Side-chain replacements in a minibinder against a DUF4440 domain-containing protein

A phenylalanine carried on a loop marks the binding site on the target, a DUF4440 domain-containing protein from Enterobacterales. The site also takes in nonpolar strand residues, neighbouring loops and several acidic side chains.

Target sequence: MLIDTLIDLEQSLHFDKRNNREWLESILHPDFKEIARSGRMVTRAETIESLANEMSPQPLLSFDYRLALVEEKCALLNYQTSQVDGSQAALRASMWVLTDAGHWQLFFHQGTPTAEVD

Starting minibinder, 67 residues: GATPEERKEMIRLYPEVIERLERKYRREGSEKLRIKTNQAKQVLELFRKEKGKSRIHRKFLEALMRV

Here is the predicted structure of the unmutated complex.
Amino acid sequence: MLIDTLIDLEQSLHFDKRNNREWLESILHPDFKEIARSGRMVTRAETIESLANEMSPQPLLSFDYRLALVEEKCALLNYQTSQVDGSQAALRASMWVLTDAGHWQLFFHQGTPTAEVD
Amino acid sequence: GATPEERKEMIRLYPEVIERLERKYRREGSEKLRIKTNQAKQVLELFRKEKGKSRIHRKFLEALMRV
Repeated sequence: MLIDTLIDLEQSLHFDKRNNREWLESILHPDFKEIARSGRMVTRAETIESLANEMSPQPLLSFDYRLALVEEKCALLNYQTSQVDGSQAALRASMWVLTDAGHWQLFFHQGTPTAEVD
Repeated sequence: GATPEERKEMIRLYPEVIERLERKYRREGSEKLRIKTNQAKQVLELFRKEKGKSRIHRKFLEALMRV
């Protein structure tokens, strides 16, 4: 199931595997960009440096995933995250693209602060 | 934070999910299942130490178990 594949890829960025530079270079599209919680546009290189240099990365809990297949090779994944204690809740959008080599890569990401769940 | 009852339920649920993932991994040998098991274990350790939100953790486990 495509949604299960994309959830697994997304969750690799929520746990300590996001520290792995080689993994980041394989999963982030060459033109990847994201909008940080602060509202700043963040480049691929900045994202890699930030994640690869993260000390003691803490798990990010993710849930309520919804997939929209915009076209065969372009998927929009919407979901929600929070810290383990429920703090820093965010609604998130990720655009995944399928490369000619058959690998899904993250093309765009944005997290927007939201009210806590519960 | 969660009520005492909600917390007890999640403390009981996490090991059950982990055992289910471990049994499935022994049967199938999938690296995906090993990774998911480790993720669940890591989050459980943190949940035991913090005042967690039971609904969030339940939703997280639902997403994790979509294998």

The loop phenylalanine is target F15, and the binder faces the site mainly with helices 2 and 3. All structures and outcomes here are computed predictions, and none has been checked by experiment. Each design is made from, and compared with, the best one so far, called the parent sequence.

1. When I56V is applied, binding should stay about the same. In binder helix 3, I56 rests against target L61, F63 and V117. The shorter valine keeps L61 and F63 but no longer reaches V117, a contact that appears dispensable. The starting design remains the parent sequence.

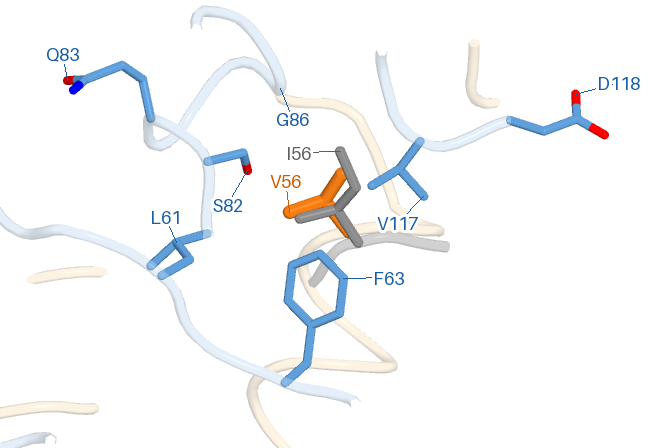
I56V near target L61, F63 and V117, with the old side chain in gray, the new one in orange and target residues in blue. Here and below, any dashes link polar atoms that lie close in one sampled model; some don't hold up in repeat predictions, and the text doesn't count them.

2. K36F is predicted to hurt binding severely. K36, in binder helix 2, forms a salt bridge with target D8. Phenylalanine puts a bulky, uncharged ring in its place, and the variant cannot be placed reliably on the target, so its contacts are unknown. The replacement is dropped.

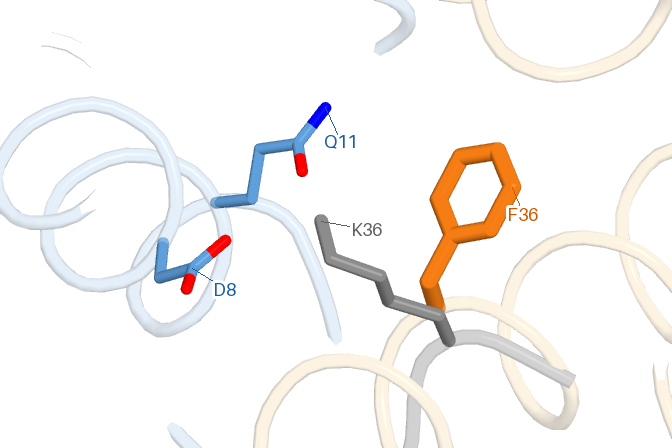
K36F, laid onto the parent pose, with target D8 and Q11.

3. According to the structural model, E50L greatly decreases binding. Binder E50 lies in the loop before helix 3 and touches target V84 and D85. No dependable complex emerges with leucine. The loop may need a polar residue, though the contacts do not establish this, and E50 stays.

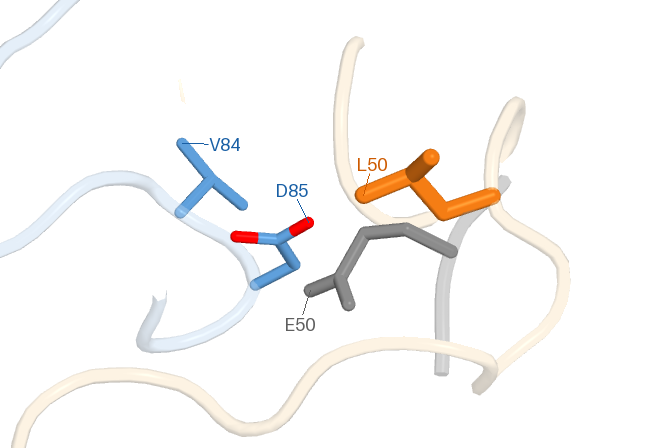
E50L, laid onto the parent pose, with target V84 and D85.

4. For K59L+F60Q, the predicted outcome is a gain of affinity. In binder helix 3, L59 still lies against target F63 and D64 but cannot form the lysine's salt bridge to D64, while Q60 keeps target L61 and gives up F15. The binder also shifts. Its K32 and I35 now meet target F15 and its E31 meets D16, whereas its K32 stops packing against D8, its K36 loses the bridge to D8 and its Q39 leaves F15. This design alone cannot divide the credit between the replacements, and both enter the parent sequence.

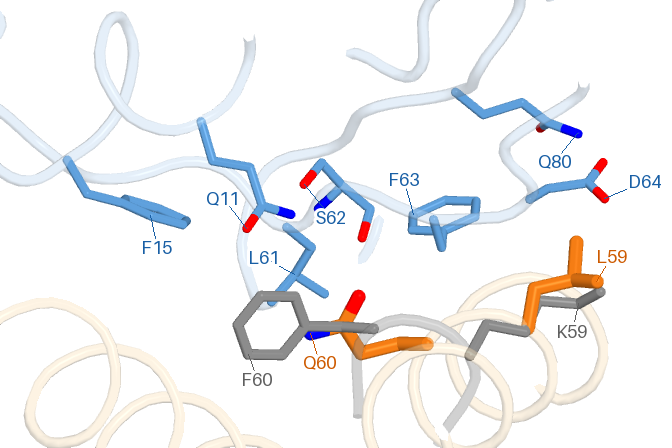
K59L+F60Q with target F15, L61, F63 and D64.

5. The Q39N+A63G variant is expected to lose much of its affinity. Binder Q39, in helix 2, hydrogen-bonds to the backbone of target P59 and L60 and touches L61, while binder A63, in helix 3, sits on target F63. The variant has no trustworthy modelled placement. Asparagine may be too short for those bonds, and glycine removes a methyl group and tends to loosen helices, but the effects cannot be separated. Neither is kept.

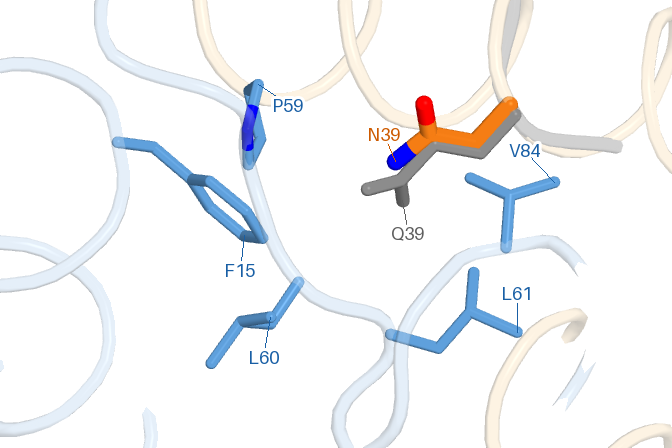
Q39N, laid onto the parent pose, with target P59, L60 and L61.

6. When L59K is applied, binding should weaken. The restored lysine touches target F63 and D64 and regains the D64 salt bridge, and binder R55 adds a backbone hydrogen bond to target D118. However, binder A63 leaves target F63 and binder R66 loses its bridge to target D4. This reversal isolates L59 as beneficial, perhaps because nonpolar packing on F63 is worth more than an exposed charge pair. Leucine stays.

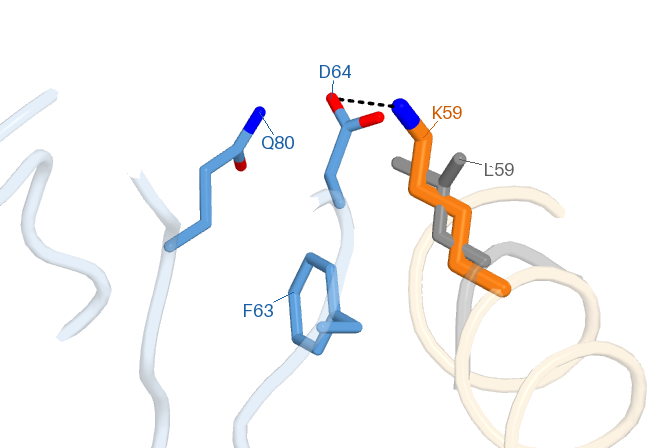
L59K with target F63, D64 and Q80.

7. I35A is computed to hurt binding badly. In binder helix 2, I35 spans target F15 and P59. Alanine reaches only F15, and binder E31 also parts from target D16. A larger nonpolar side chain seems necessary to cover both rings, and I35 is retained.

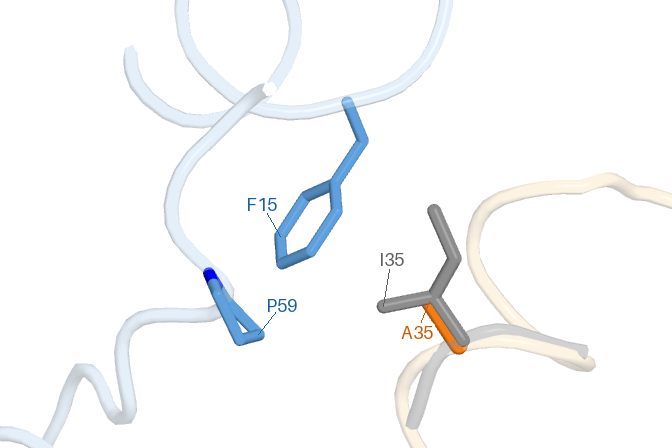
I35A with target F15 and P59.

8. In the structural model, R55Y+A63L sharply decreases binding. In binder helix 3, Y55 keeps the arginine's contact with target V117 but exchanges its hydrogen bond to Q80 for a backbone-to-backbone bond with D118. Binder L63 meets target Y65 where alanine met F63, and binder I56 loses target G86. The missing Q80 bond, the added bulk at position 63 or both could be responsible. The pair is discarded.

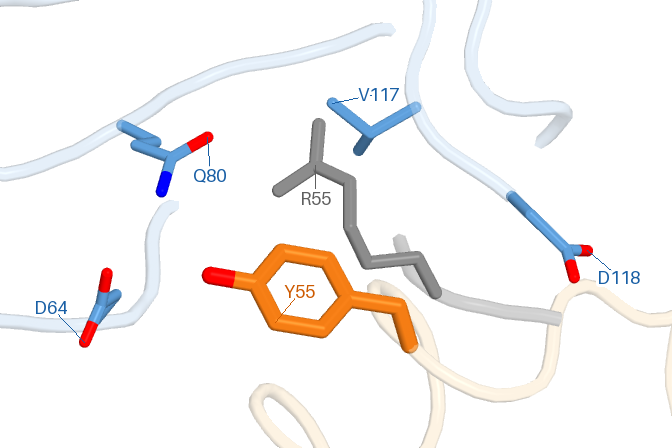
R55Y with target Q80, V117 and D118.

9. For Q39L, the prediction is a loss of affinity. Leucine lies against target P59 and L61 but has no amide to hydrogen-bond with the backbone of P59 and L60. Helix 2 contacts also rearrange: binder K32 trades target F15 for Q11 and D16, binder K36 gains F15, and binder E31 and I35 lose D16 and P59, respectively. Packing apparently does not make up for the backbone bonds, and Q39 stays.

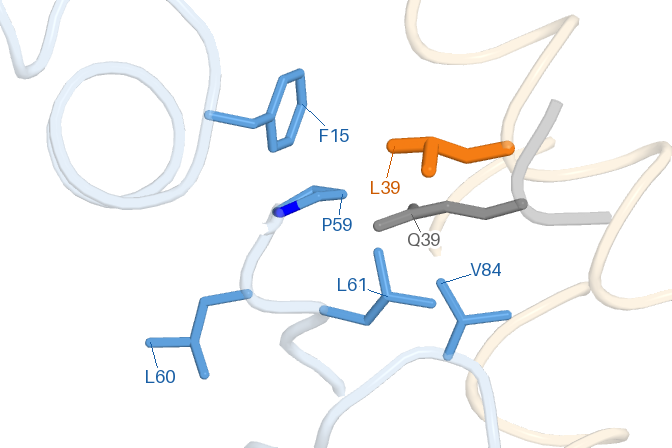
Q39L with target P59, L60 and L61.

10. The K36F variant of the current parent sequence is expected to lose a great deal of affinity. Binder K36 now hydrogen-bonds to target Q11, whereas phenylalanine leans on F15. Binder K32 takes over Q11 and binder V43 reaches target V84, but binder E31 sits close to the like-charged target D16. Binder Q39, L46 and I56 also lose their respective contacts with target L60, D85 and G86. The ring seems to unsettle the wider interface, and it is not kept.

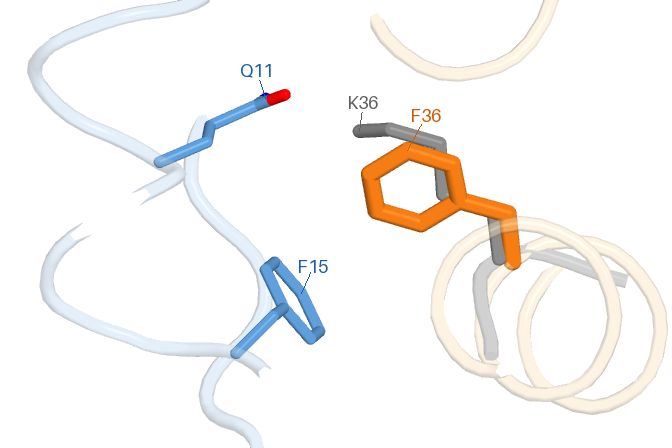
K36F with target Q11 and F15.

11. When K32H is applied, binding should persist largely unchanged. K32, in binder helix 2, forms a salt bridge with target D8 and touches F15, while histidine fits against D8, Q11 and F15 without the bridge. That packing may offset the losses, which include the contacts of binder E31, Q39 and L59 with target D16, P59 and D64, respectively. The parent sequence stands.

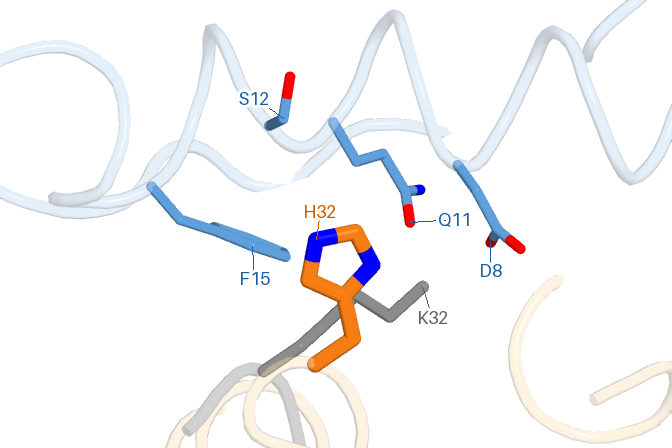
K32H with target D8, Q11 and F15.

12. Q60F is predicted to help binding. Binder Q60 rests only on target L61, whereas phenylalanine covers both L61 and F63, a nonpolar strand surface that plausibly suits an aromatic ring. The gain in design 4 therefore appears to have come from K59L, in spite of F60Q. F60 returns to the parent sequence.

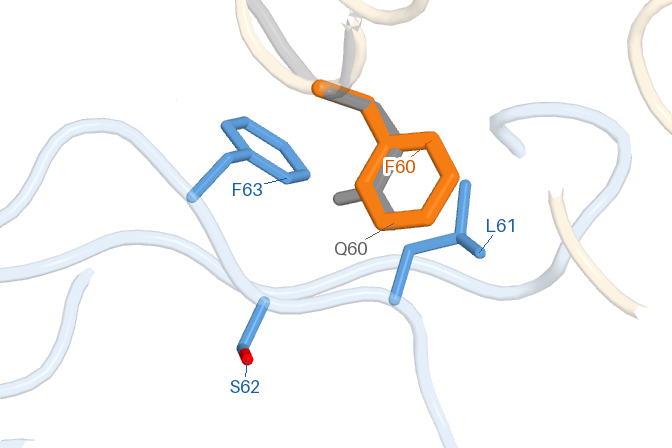
Q60F with target L61, S62 and F63.

13. According to the structural model, I56V now increases binding. Binder I56 touches target F63 and G86. Valine keeps F63, leaves G86 and gains a backbone hydrogen bond to target D118, while binder L59 loses target D64. The same replacement was neutral in design 1, so the smaller side chain may allow this backbone approach only in the shifted pose. V56 is carried forward.

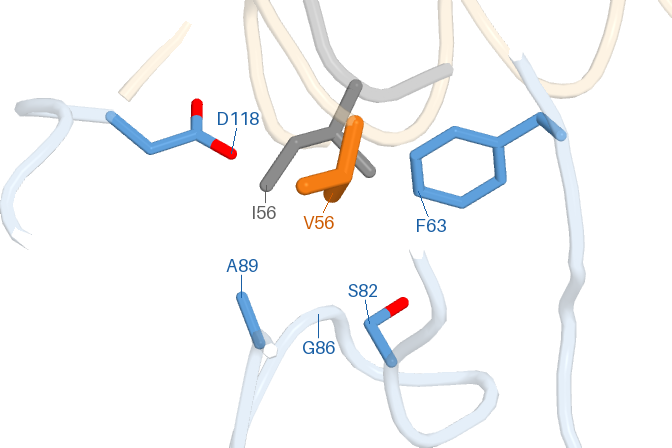
I56V with target F63, G86 and D118.

14. For L59I, the predicted outcome is a large loss of affinity. Both isomers touch target F63, but with isoleucine binder R55 loses its bond to target Q80, binder V56 its bond to D118 and binder F60 its contact with F63. Branching next to the backbone may change how helix 3 sits on the target. L59 is retained.

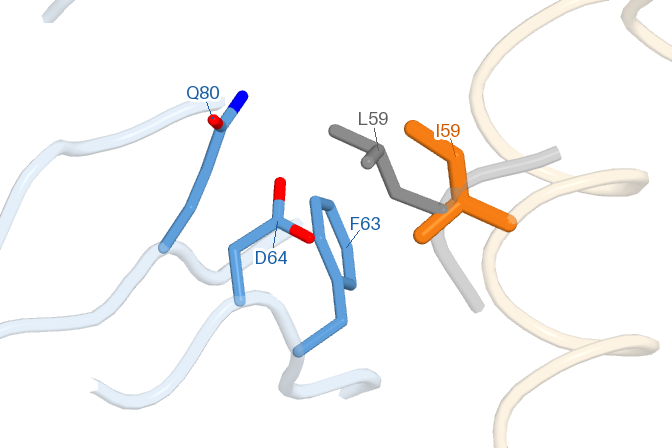
L59I with target F63, D64 and Q80.

15. The G1R variant is expected to bind far more weakly. Glycine at the binder's N-terminus only grazes target D118. Arginine makes a backbone hydrogen bond to it, while binder S54 and V56 lose theirs, suggesting that the terminus competes with helix 3 for D118. Binder E31 no longer crowds the like-charged target D16, but this evidently does not compensate. G1 stays.

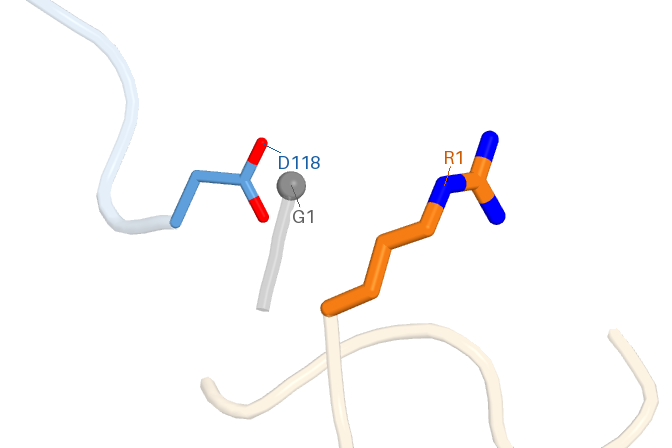
G1R with target D118.

16. When V43W+F60I is applied, binding should weaken greatly. V43, in binder helix 2, only brushes target L61 and V84, while binder F60 covers target L61 and F63. The variant yields no reliable bound arrangement. Tryptophan may not fit, or isoleucine may cover the strand poorly, and neither can be singled out. Both are dropped.

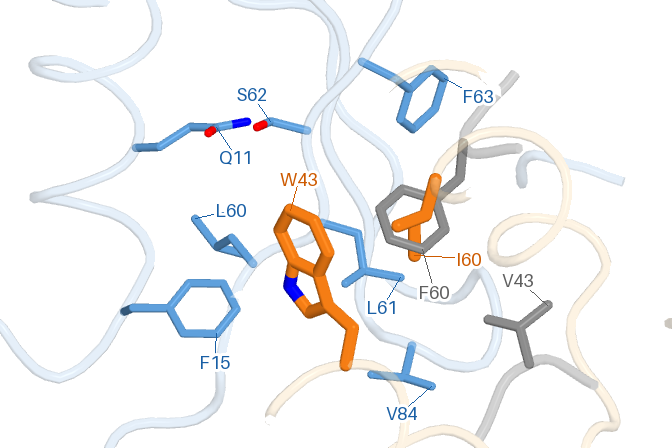
V43W+F60I, laid onto the parent pose, with target L61, F63 and V84.

17. K36V is computed neither to help nor to hurt binding appreciably. Binder K36 hydrogen-bonds to target Q11 and lies against F15. Valine scarcely reaches F15, but binder K32 picks up the bond to Q11. Since lysine is dispensable here, the cost of K36F probably reflects the bulk of the ring. The parent sequence is unchanged.

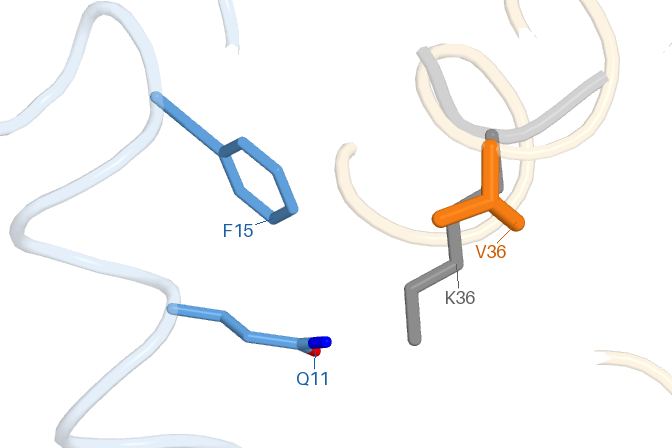
K36V with target Q11 and F15.

The best design overall is design 13, which differs from the start by I56V+K59L and is predicted to bind far better.

Final sequence: GATPEERKEMIRLYPEVIERLERKYRREGSEKLRIKTNQAKQVLELFRKEKGKSRVHRLFLEALMRV

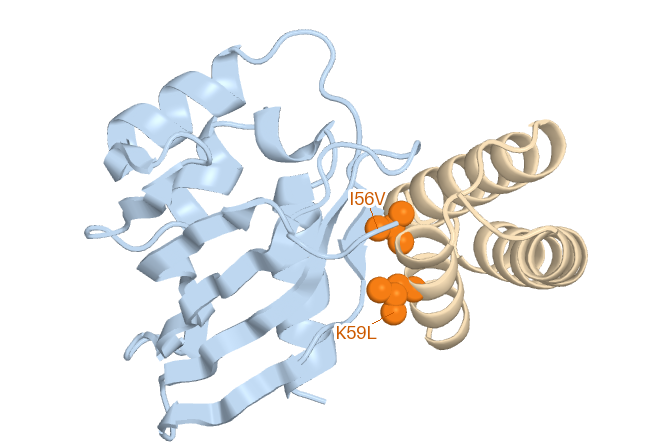
The whole final complex, with the target in pale blue, the binder in pale orange and the side chains from I56V+K59L as orange spheres.

The predictions favor a binder whose helix 3 covers target L61 and F63 with closely fitted nonpolar side chains. That means phenylalanine at binder position 60, leucine rather than lysine or isoleucine at 59 and, alongside that leucine, valine at 56. At the start of this helix, binder R55 bonds to target Q80, and binder residues 54 to 56 make backbone hydrogen bonds to target D118. Binder R55, A63 and V43 seem worth keeping, although each was changed only as part of a pair.

On binder helix 2, the predictions favor a sizeable nonpolar residue such as isoleucine at 35, spanning target F15 and P59, and glutamine at 39, bonding to the backbone of target P59 and L60. Binder positions 32 and 36 are more forgiving, accepting histidine and valine, respectively. The binder replacements to avoid include phenylalanine at 36, leucine at loop position 50 and arginine at the N-terminus, and more generally any that gains a local contact at the cost of the hydrogen bonds and packing that seat the two helices.